The target is 50S ribosomal protein L7 from Bacillota: MNKQIANLLGLCQRAGKLLTGDALVKNTIKKDKALLVLLATDASERTKKEFYRMAQVNEITVYEIGTKVDFGWAVGKSQRAAVVVTDENFSRGIIELIERGEA

The starting antibody Fv, numbered sequentially along its heavy (H:) and light (L:) chains, is: VH: EVQLVESGGGLVQPGGSLRLSCAASGFKDSNNNMHWVRQATGKGLEWVSGITGIPFTEYPDSVKGRFTISRENAKNSLYLQMNSLRAGDTAVYYCAREEHPISPNEQLSEVWGQGTTVTVSS VL: DIQMTQSPSTLSASVGDRVTITCRASQSVDKYLAWYQQKPGKAPKLLIYKASRLASGVPSRFSGSGSGTEFTLTISSLQPDDFATYYCKQTYNLRTFGQGTKVEIK

The predicted pose of the binder on its target:
Amino acid sequence: MNKQIANLLGLCQRAGKLLTGDALVKNTIKKDKALLVLLATDASERTKKEFYRMAQVNEITVYEIGTKVDFGWAVGKSQRAAVVVTDENFSRGIIELIERGEA
Amino acid sequence: EVQLVESGGGLVQPGGSLRLSCAASGFKDSNNNMHWVRQATGKGLEWVSGITGIPFTEYPDSVKGRFTISRENAKNSLYLQMNSLRAGDTAVYYCAREEHPISPNEQLSEVWGQGTTVTVSS
Amino acid sequence: DIQMTQSPSTLSASVGDRVTITCRASQSVDKYLAWYQQKPGKAPKLLIYKASRLASGVPSRFSGSGSGTEFTLTISSLQPDDFATYYCKQTYNLRTFGQGTKVEIK
């Protein structure tokens, strides 16, 4: 995971704007509070398909970045397959860093 | 100011192949969902394929196995490879792009091209 | 595939009228239904998504309601710009359009 992205996720977590846990992430998506979904690249194909479909029907932006270990470190917990961002400024900042690496 | 322009339509015989292109301008974001939708003359709309910004693709049964959607992010381009074409595939083909909101105050919008015509005739 | 049936097929109305179009799904699509407007020779335009949410730049006289299998598009006071064909589309599993409803001047 890019160091700038990892640092921004850490700031997002401390601000209370980064949520994790399958049930909490799915509920946040359903309540239209999710602005950005991030999936670990080493998550199972079943897990990826489930979150992509849920995000697709709810029209939420999704990126695959980092690993489950990276997300665990960002939130100060064990490995996590997915995290959701609920804040506009953090979402824009993370997307800009990801897209810059893709250009 | 985002614009989509379809190309690659034309006249083709049954059983033939054709590749449609959709060029995007006015943005560089590679992640928004894109779709192909067709409309036969005097008929309703039919969704024929979708692709996410990462590799998940979907098709209705009417075209599954014959059509392949793809994207080339470096060129901001969407493609539809159409094989084993039939008379029933004759239509105007539109590409469309979803613009997902990033702000709680933003609303969903979509950008559509003007369409390209495919005619399948013996 | 989930089938979408619109009614009526054609509707005649005058400027100022309240117009209601219905859409029925062959199985539940939850809230995942969109409405589109299309004028002759033009690409469709998104009006409503998630059953009741207004798309960007769409006038507030348009509204949507429903969930599950029954959905309604309402135009509270028809304007000259609103004479067009309207389509519903489910987005729950794949995507399926209804057959369309043409709104004509009376």

All structures, and the effects of every sequence change, are inferred by computation rather than measured.

The variant H:I54M/H:E58N is predicted to weaken binding. In the starting design, H:Ile54 of CDR-H2 rests against the target's Tyr52, Tyr63 and Glu64 (target residues carry no prefix), while H:Glu58 forms a salt bridge with Arg53 and a hydrogen bond with Gln56. Methionine is more flexible than isoleucine, and asparagine lacks the charge for a salt bridge. Either could matter, but the variant cannot be placed reliably on the target.

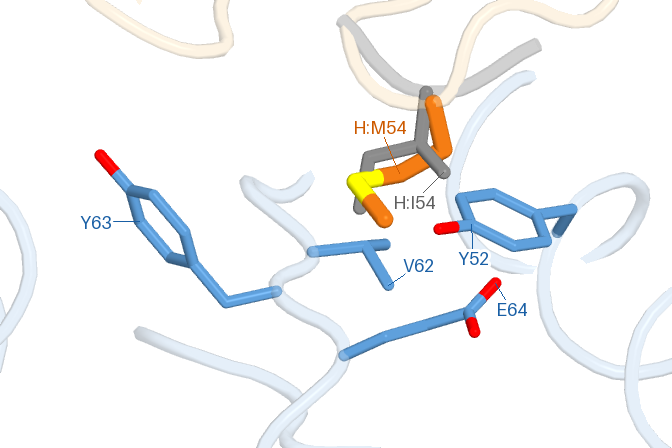
H:I54M beside Tyr52, Val62, Tyr63 and Glu64, with the old side chain gray, the new one orange and target residues blue. Only one of the repeated predictions is pictured each time, with dashes for its possible hydrogen bonds; the text goes by what most predictions agree on, which may be fewer bonds.

With H:D29L/L:Y32I, computed binding goes down sharply, and the docking is uncertain. Removing H:Asp29 from CDR-H1 should relieve repulsion from Glu99, so suspicion falls on CDR-L1. There L:Tyr32 lies against Val57 and Asn58 and hydrogen-bonds to the latter, which isoleucine's side chain cannot do.

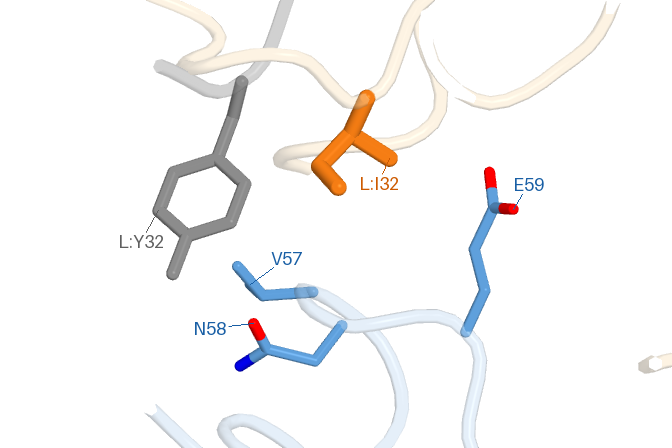
L:Y32I with the target's Val57, Asn58 and Glu59.

H:F56Y/L:Y92L is expected to enhance affinity and becomes the incumbent, the best design so far. H:Tyr56 keeps phenylalanine's contact with Lys49 but loses that with Tyr52. In CDR-L3, leucine only grazes Val57, and the backbone hydrogen bond to Arg53 drops out. These local changes do not explain the gain, though a new hydrogen bond from H:His100 to Thr61 may contribute.

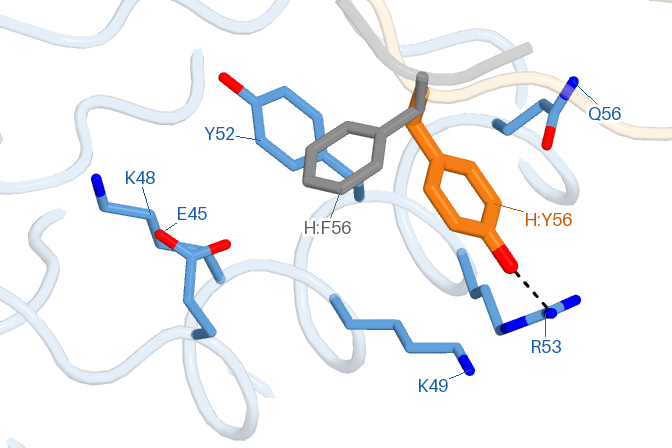
H:F56Y among the target's Lys49, Tyr52, Arg53 and Gln56.

L:T91D/L:L92W is predicted to be severely damaging. Both original CDR-L3 residues just brush Val57, and no dependable complex emerges once they are replaced. A carboxylate and a bulky indole may be hard to accommodate beside this nonpolar side chain.

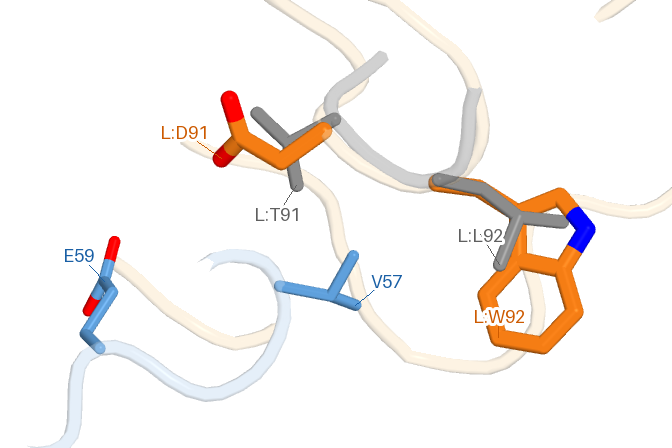
L:T91D and L:L92W near the target's Val57 and Glu59.

For H:N31W/H:L108I, the prediction is weaker binding. H:Asn31 both contacts Tyr63 and hydrogen-bonds to the backbone of Val62, in a target strand; tryptophan retains only the Tyr63 contact. Isoleucine at 108 in CDR-H3 meets Glu59 as leucine did. The lost backbone bond is a plausible cause, together with the disappearance of the bond between H:His100 and Thr61.

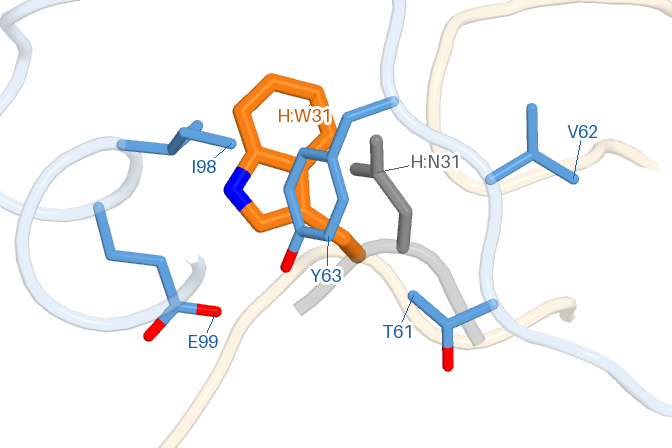
H:N31W with the target's Thr61, Val62 and Tyr63.

Computed binding goes up with H:E98Q/H:P104L, and both CDR-H3 mutations pass into the incumbent. Proline at 104 lay against Leu35, whereas leucine reaches Lys33 as well. Glutamine at 98 stays in marginal contact with Glu59 but removes a negative charge near it. Broader packing and reduced repulsion could each outweigh the loss of a backbone hydrogen bond from H:Ser30 to Glu99.

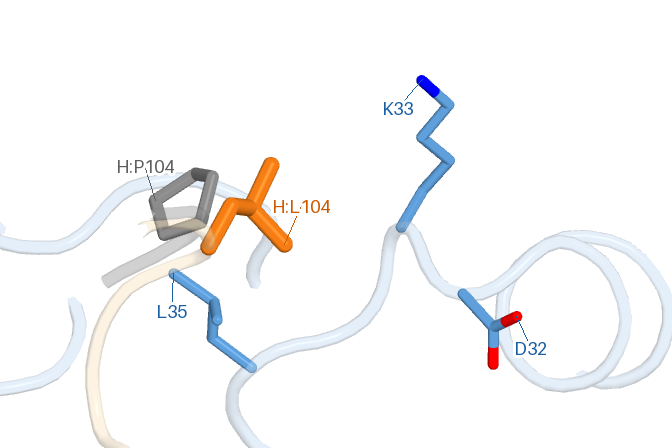
H:P104L beside the target's Asp32, Lys33 and Leu35.

H:L104G/L:Y32S is expected to reduce affinity greatly and leaves the binding geometry unresolved. Glycine has no side chain to lay against Lys33 and Leu35. Serine keeps a hydroxyl but lacks the reach and the ring with which L:Tyr32 covers Val57 and Asn58. Two packing sites are stripped at once, so their shares cannot be separated.

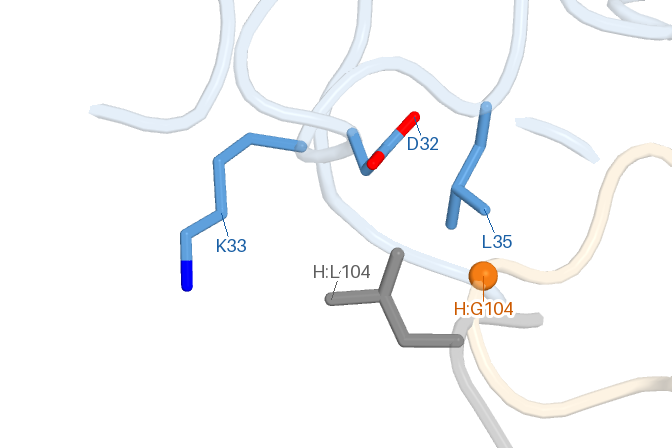
H:L104G near the target's Asp32, Lys33 and Leu35, with the variant superimposed on the earlier design's pose.

The single mutation H:D29Y is predicted to strengthen binding and is carried forward. Aspartate held a negative charge close to Glu99; tyrosine is neutral and settles against Ile95 on the same target helix. The backbone hydrogen bond from H:Ser30 to Glu99 also returns. The gain belongs to this mutation alone, probably because it exchanges repulsion for nonpolar contact.

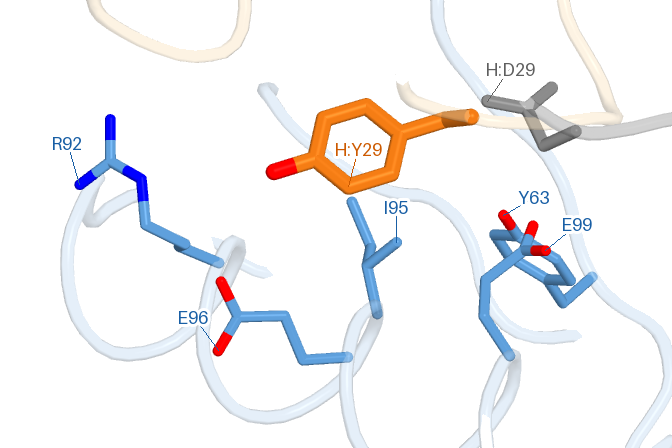
H:D29Y with the target's Tyr63, Arg92, Ile95 and Glu99.

H:N31I/H:S103Y lowers computed binding steeply. Tyrosine at 103 in CDR-H3 preserves serine's contact with Glu88 and adds packing and a hydrogen bond with Arg92. However, isoleucine at 31, like tryptophan before it, touches Tyr63 without bonding to the Val62 backbone, and H:His100 no longer packs against Glu59. Added contacts apparently need not compensate for the loss of a well-placed polar group.

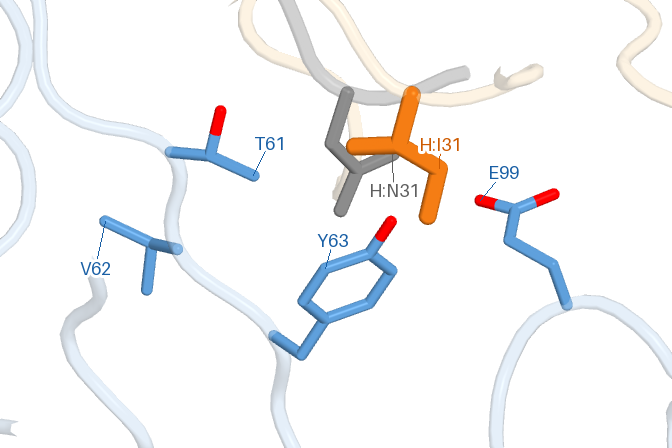
H:N31I beside the target's Thr61, Val62 and Tyr63.

H:L104V/L:L92A is predicted to be damaging. The shorter valine loses Lys33 and scarcely reaches Leu35, while alanine gives up a faint contact with Arg53. Elsewhere H:Tyr29 gains contact with Glu99, but H:Lys28 comes close to the like-charged Arg92. The result is consistent with position 104 needing leucine's length.

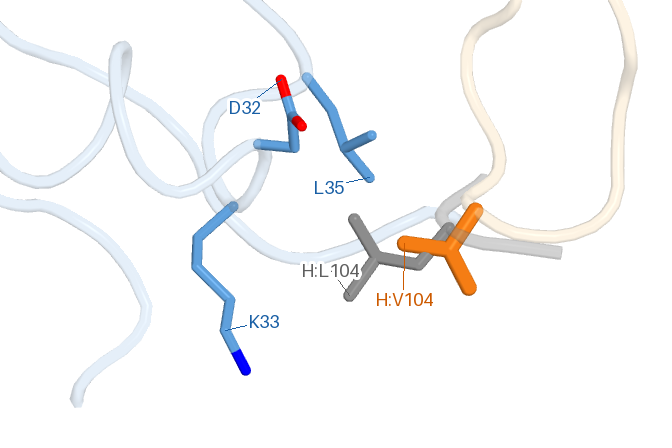
H:L104V with the target's Asp32, Lys33 and Leu35.

A large drop in affinity is expected for H:E58Q/L:Y49K, which has no well-defined bound arrangement. Glutamine matches the size of H:Glu58 but cannot form its salt bridge with Arg53. The framework residue L:Tyr49 only skims Glu59, though replacing it with lysine could disturb the neighboring loops.

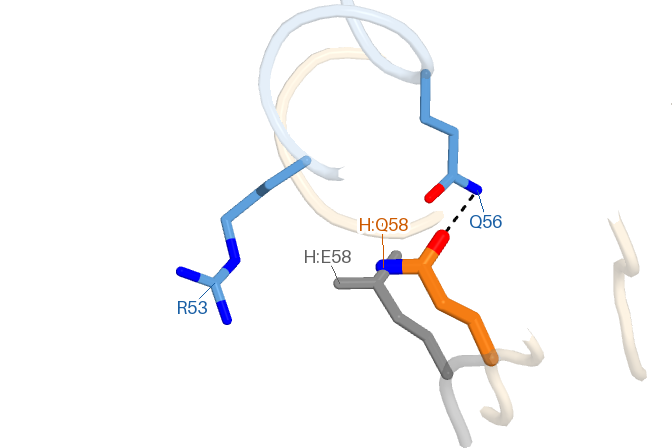
H:E58Q near the target's Arg53 and Gln56.

H:E58D on its own is predicted to weaken binding severely. Aspartate keeps the charge but is one methylene shorter, and it makes no lasting contact with the target. The Arg53 salt bridge goes, as does the contact of H:Leu104 with Lys33. Taken with the asparagine and glutamine variants, this suggests that both charge and reach matter here.

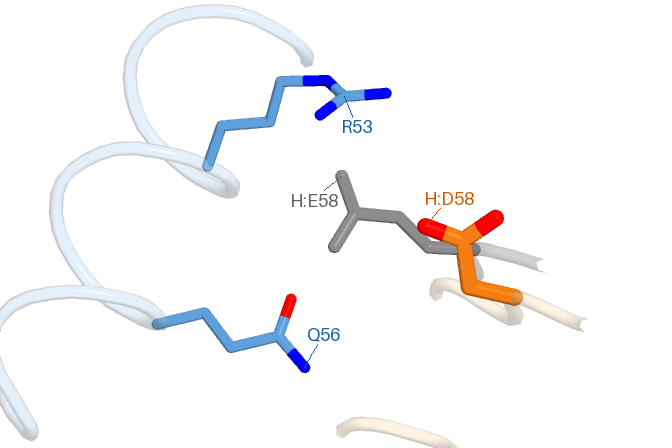
H:E58D with the target's Arg53 and Gln56.

H:N33P/H:G50T is predicted to be tolerated, with essentially no change, and the incumbent stays. Proline in CDR-H1 forfeits the packing and hydrogen bond that H:Asn33 makes with Gln56 and its backbone. Threonine in CDR-H2 touches Gln56 as lightly as glycine did. The contacts do not show why the lost bond costs so little.

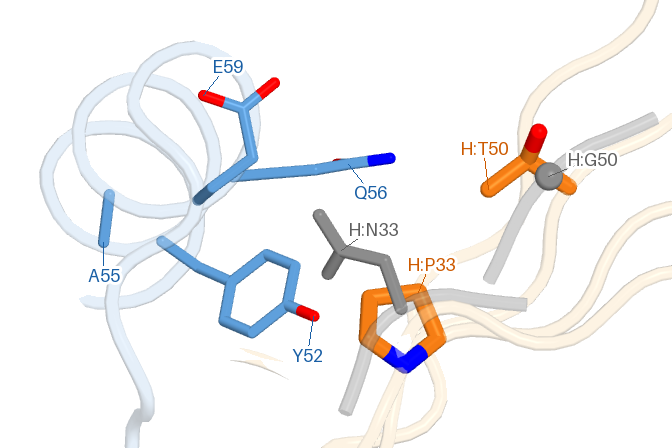
H:N33P and H:G50T among the target's Tyr52, Ala55, Gln56 and Glu59.

Computed binding falls substantially with H:G53D/L:R95E. Position 53 in CDR-H2 has no persistent target contact in either form. In CDR-L3, arginine grazes Gln56 and Val57, and glutamate only Gln56. So small a difference does not explain the result; altered loop shape or the added negative charge might.

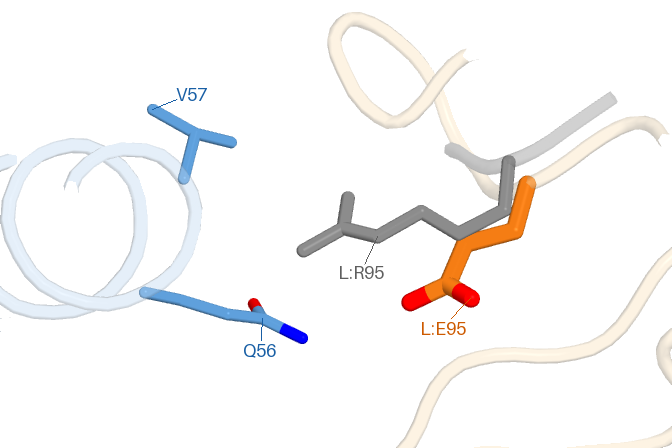
L:R95E beside the target's Gln56 and Val57.

H:H100P/H:S109M is expected to reduce affinity drastically, and no trustworthy pose is found. H:His100 in CDR-H3 lies against Glu59 and Ile60 of a target loop and hydrogen-bonds to both the backbone and the side chain of Thr61. Proline cannot reproduce those bonds and constrains the antibody's backbone. H:Ser109 has no regular target contact, so any effect of methionine may be indirect.

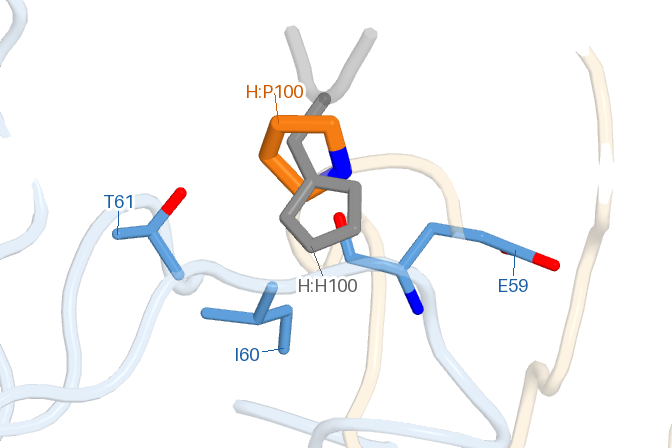
H:H100P near the target's Glu59, Ile60 and Thr61, with the variant overlaid on the earlier design's pose.

The variant H:H100I/L:K50T is predicted to weaken binding. Isoleucine maintains the packing on Glu59 and Ile60 but not the bonds to Thr61. In CDR-L2, threonine abandons all of lysine's contacts, including salt bridges with Asp32 and Glu59 and a hydrogen bond to the Asn58 backbone. H:Tyr56 also loses Lys49, and H:Leu104 loses Lys33. New links, notably H:Lys28 with Glu96 and H:Gln98 with Glu59, appear insufficient to compensate.

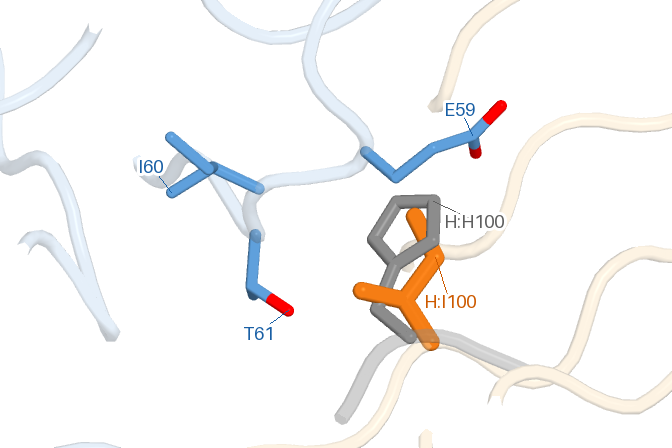
H:H100I with the target's Glu59, Ile60 and Thr61.

H:M34S/H:P55T is predicted to be advantageous and replaces the incumbent. Position 34 in CDR-H1 stays out of steady contact, while threonine at 55 in CDR-H2 just reaches Tyr52 and Glu64, which proline did not. The neighboring H:Tyr56 gains packing on Gln56. Removing proline may let the loop settle more favorably, although an indirect effect of serine is also possible.

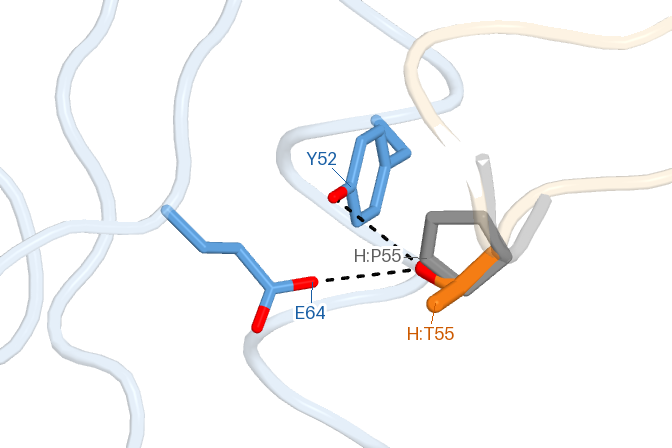
H:P55T beside the target's Tyr52 and Glu64.

With H:N33D/H:H100P, computed binding goes down. Aspartate loses asparagine's hydrogen bond and retains only slight contact with Gln56, against which H:Tyr56 also ceases to pack. Proline merely brushes Glu59 and Thr61. H:Ser103 gains a bond to Glu88 and H:Tyr29 meets Glu99, but the loss of histidine's bonds probably dominates, since an earlier variant gave up H:Asn33 without predicted cost.

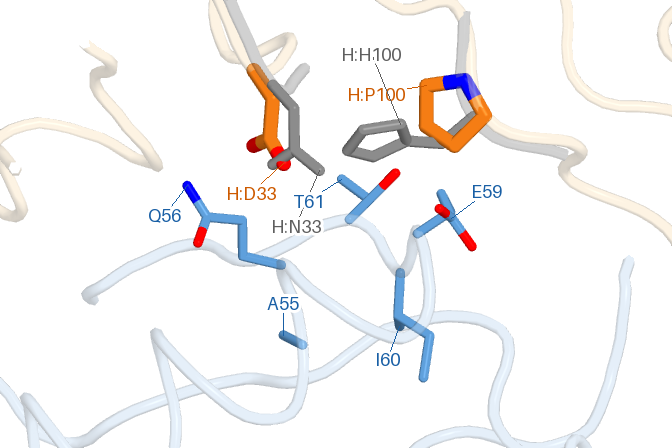
H:N33D and H:H100P with the target's Gln56, Glu59, Ile60 and Thr61.

The best design overall carries H:D29Y/H:M34S/H:P55T/H:F56Y/H:E98Q/H:P104L/L:Y92L. Its interface is modelled with confidence, and it is predicted to bind far more strongly than the starting design.

Its sequence is: VH: EVQLVESGGGLVQPGGSLRLSCAASGFKYSNNNSHWVRQATGKGLEWVSGITGITYTEYPDSVKGRFTISRENAKNSLYLQMNSLRAGDTAVYYCARQEHPISLNEQLSEVWGQGTTVTVSS VL: DIQMTQSPSTLSASVGDRVTITCRASQSVDKYLAWYQQKPGKAPKLLIYKASRLASGVPSRFSGSGSGTEFTLTISSLQPDDFATYYCKQTLNLRTFGQGTKVEIK

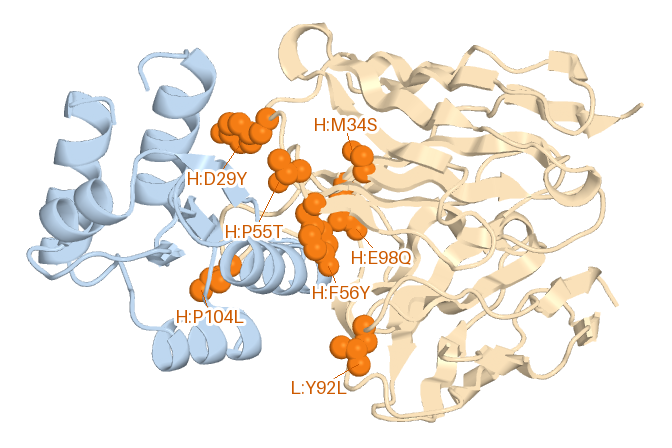
The final complex, with the target pale blue, the binder pale orange and the side chains that differ from the start as orange spheres.

Against this target, the predictions favor precise polar contacts along the stretch from Asn58 to Val62, flanked by nonpolar packing. Histidine at H:100 bonds to Thr61, asparagine at H:31 to the Val62 backbone, and tyrosine at L:32 to Asn58 while covering Val57. Positive side chains at L:31, L:50 and L:53 complement Asp32, with L:Lys50 also reaching Glu59. Around these, the favored residues are tyrosine at H:29 against Ile95, leucine at H:104 across Lys33 and Leu35, and tyrosine at H:56 along the helix bearing Lys49, Tyr52, Arg53 and Gln56. Glutamate is preferred at H:58, although its salt bridge with Arg53 is not evident in the final model.

The predictions disfavor an acid at H:29 near Glu99, a shorter or neutral residue at H:58, and small side chains at H:104 or L:32. They also disfavor trading the hydrogen bonds of H:31 or H:100 for nonpolar bulk. Only the changes H:D29Y and H:E58D were examined alone, so the other preferences are inferred from paired mutations.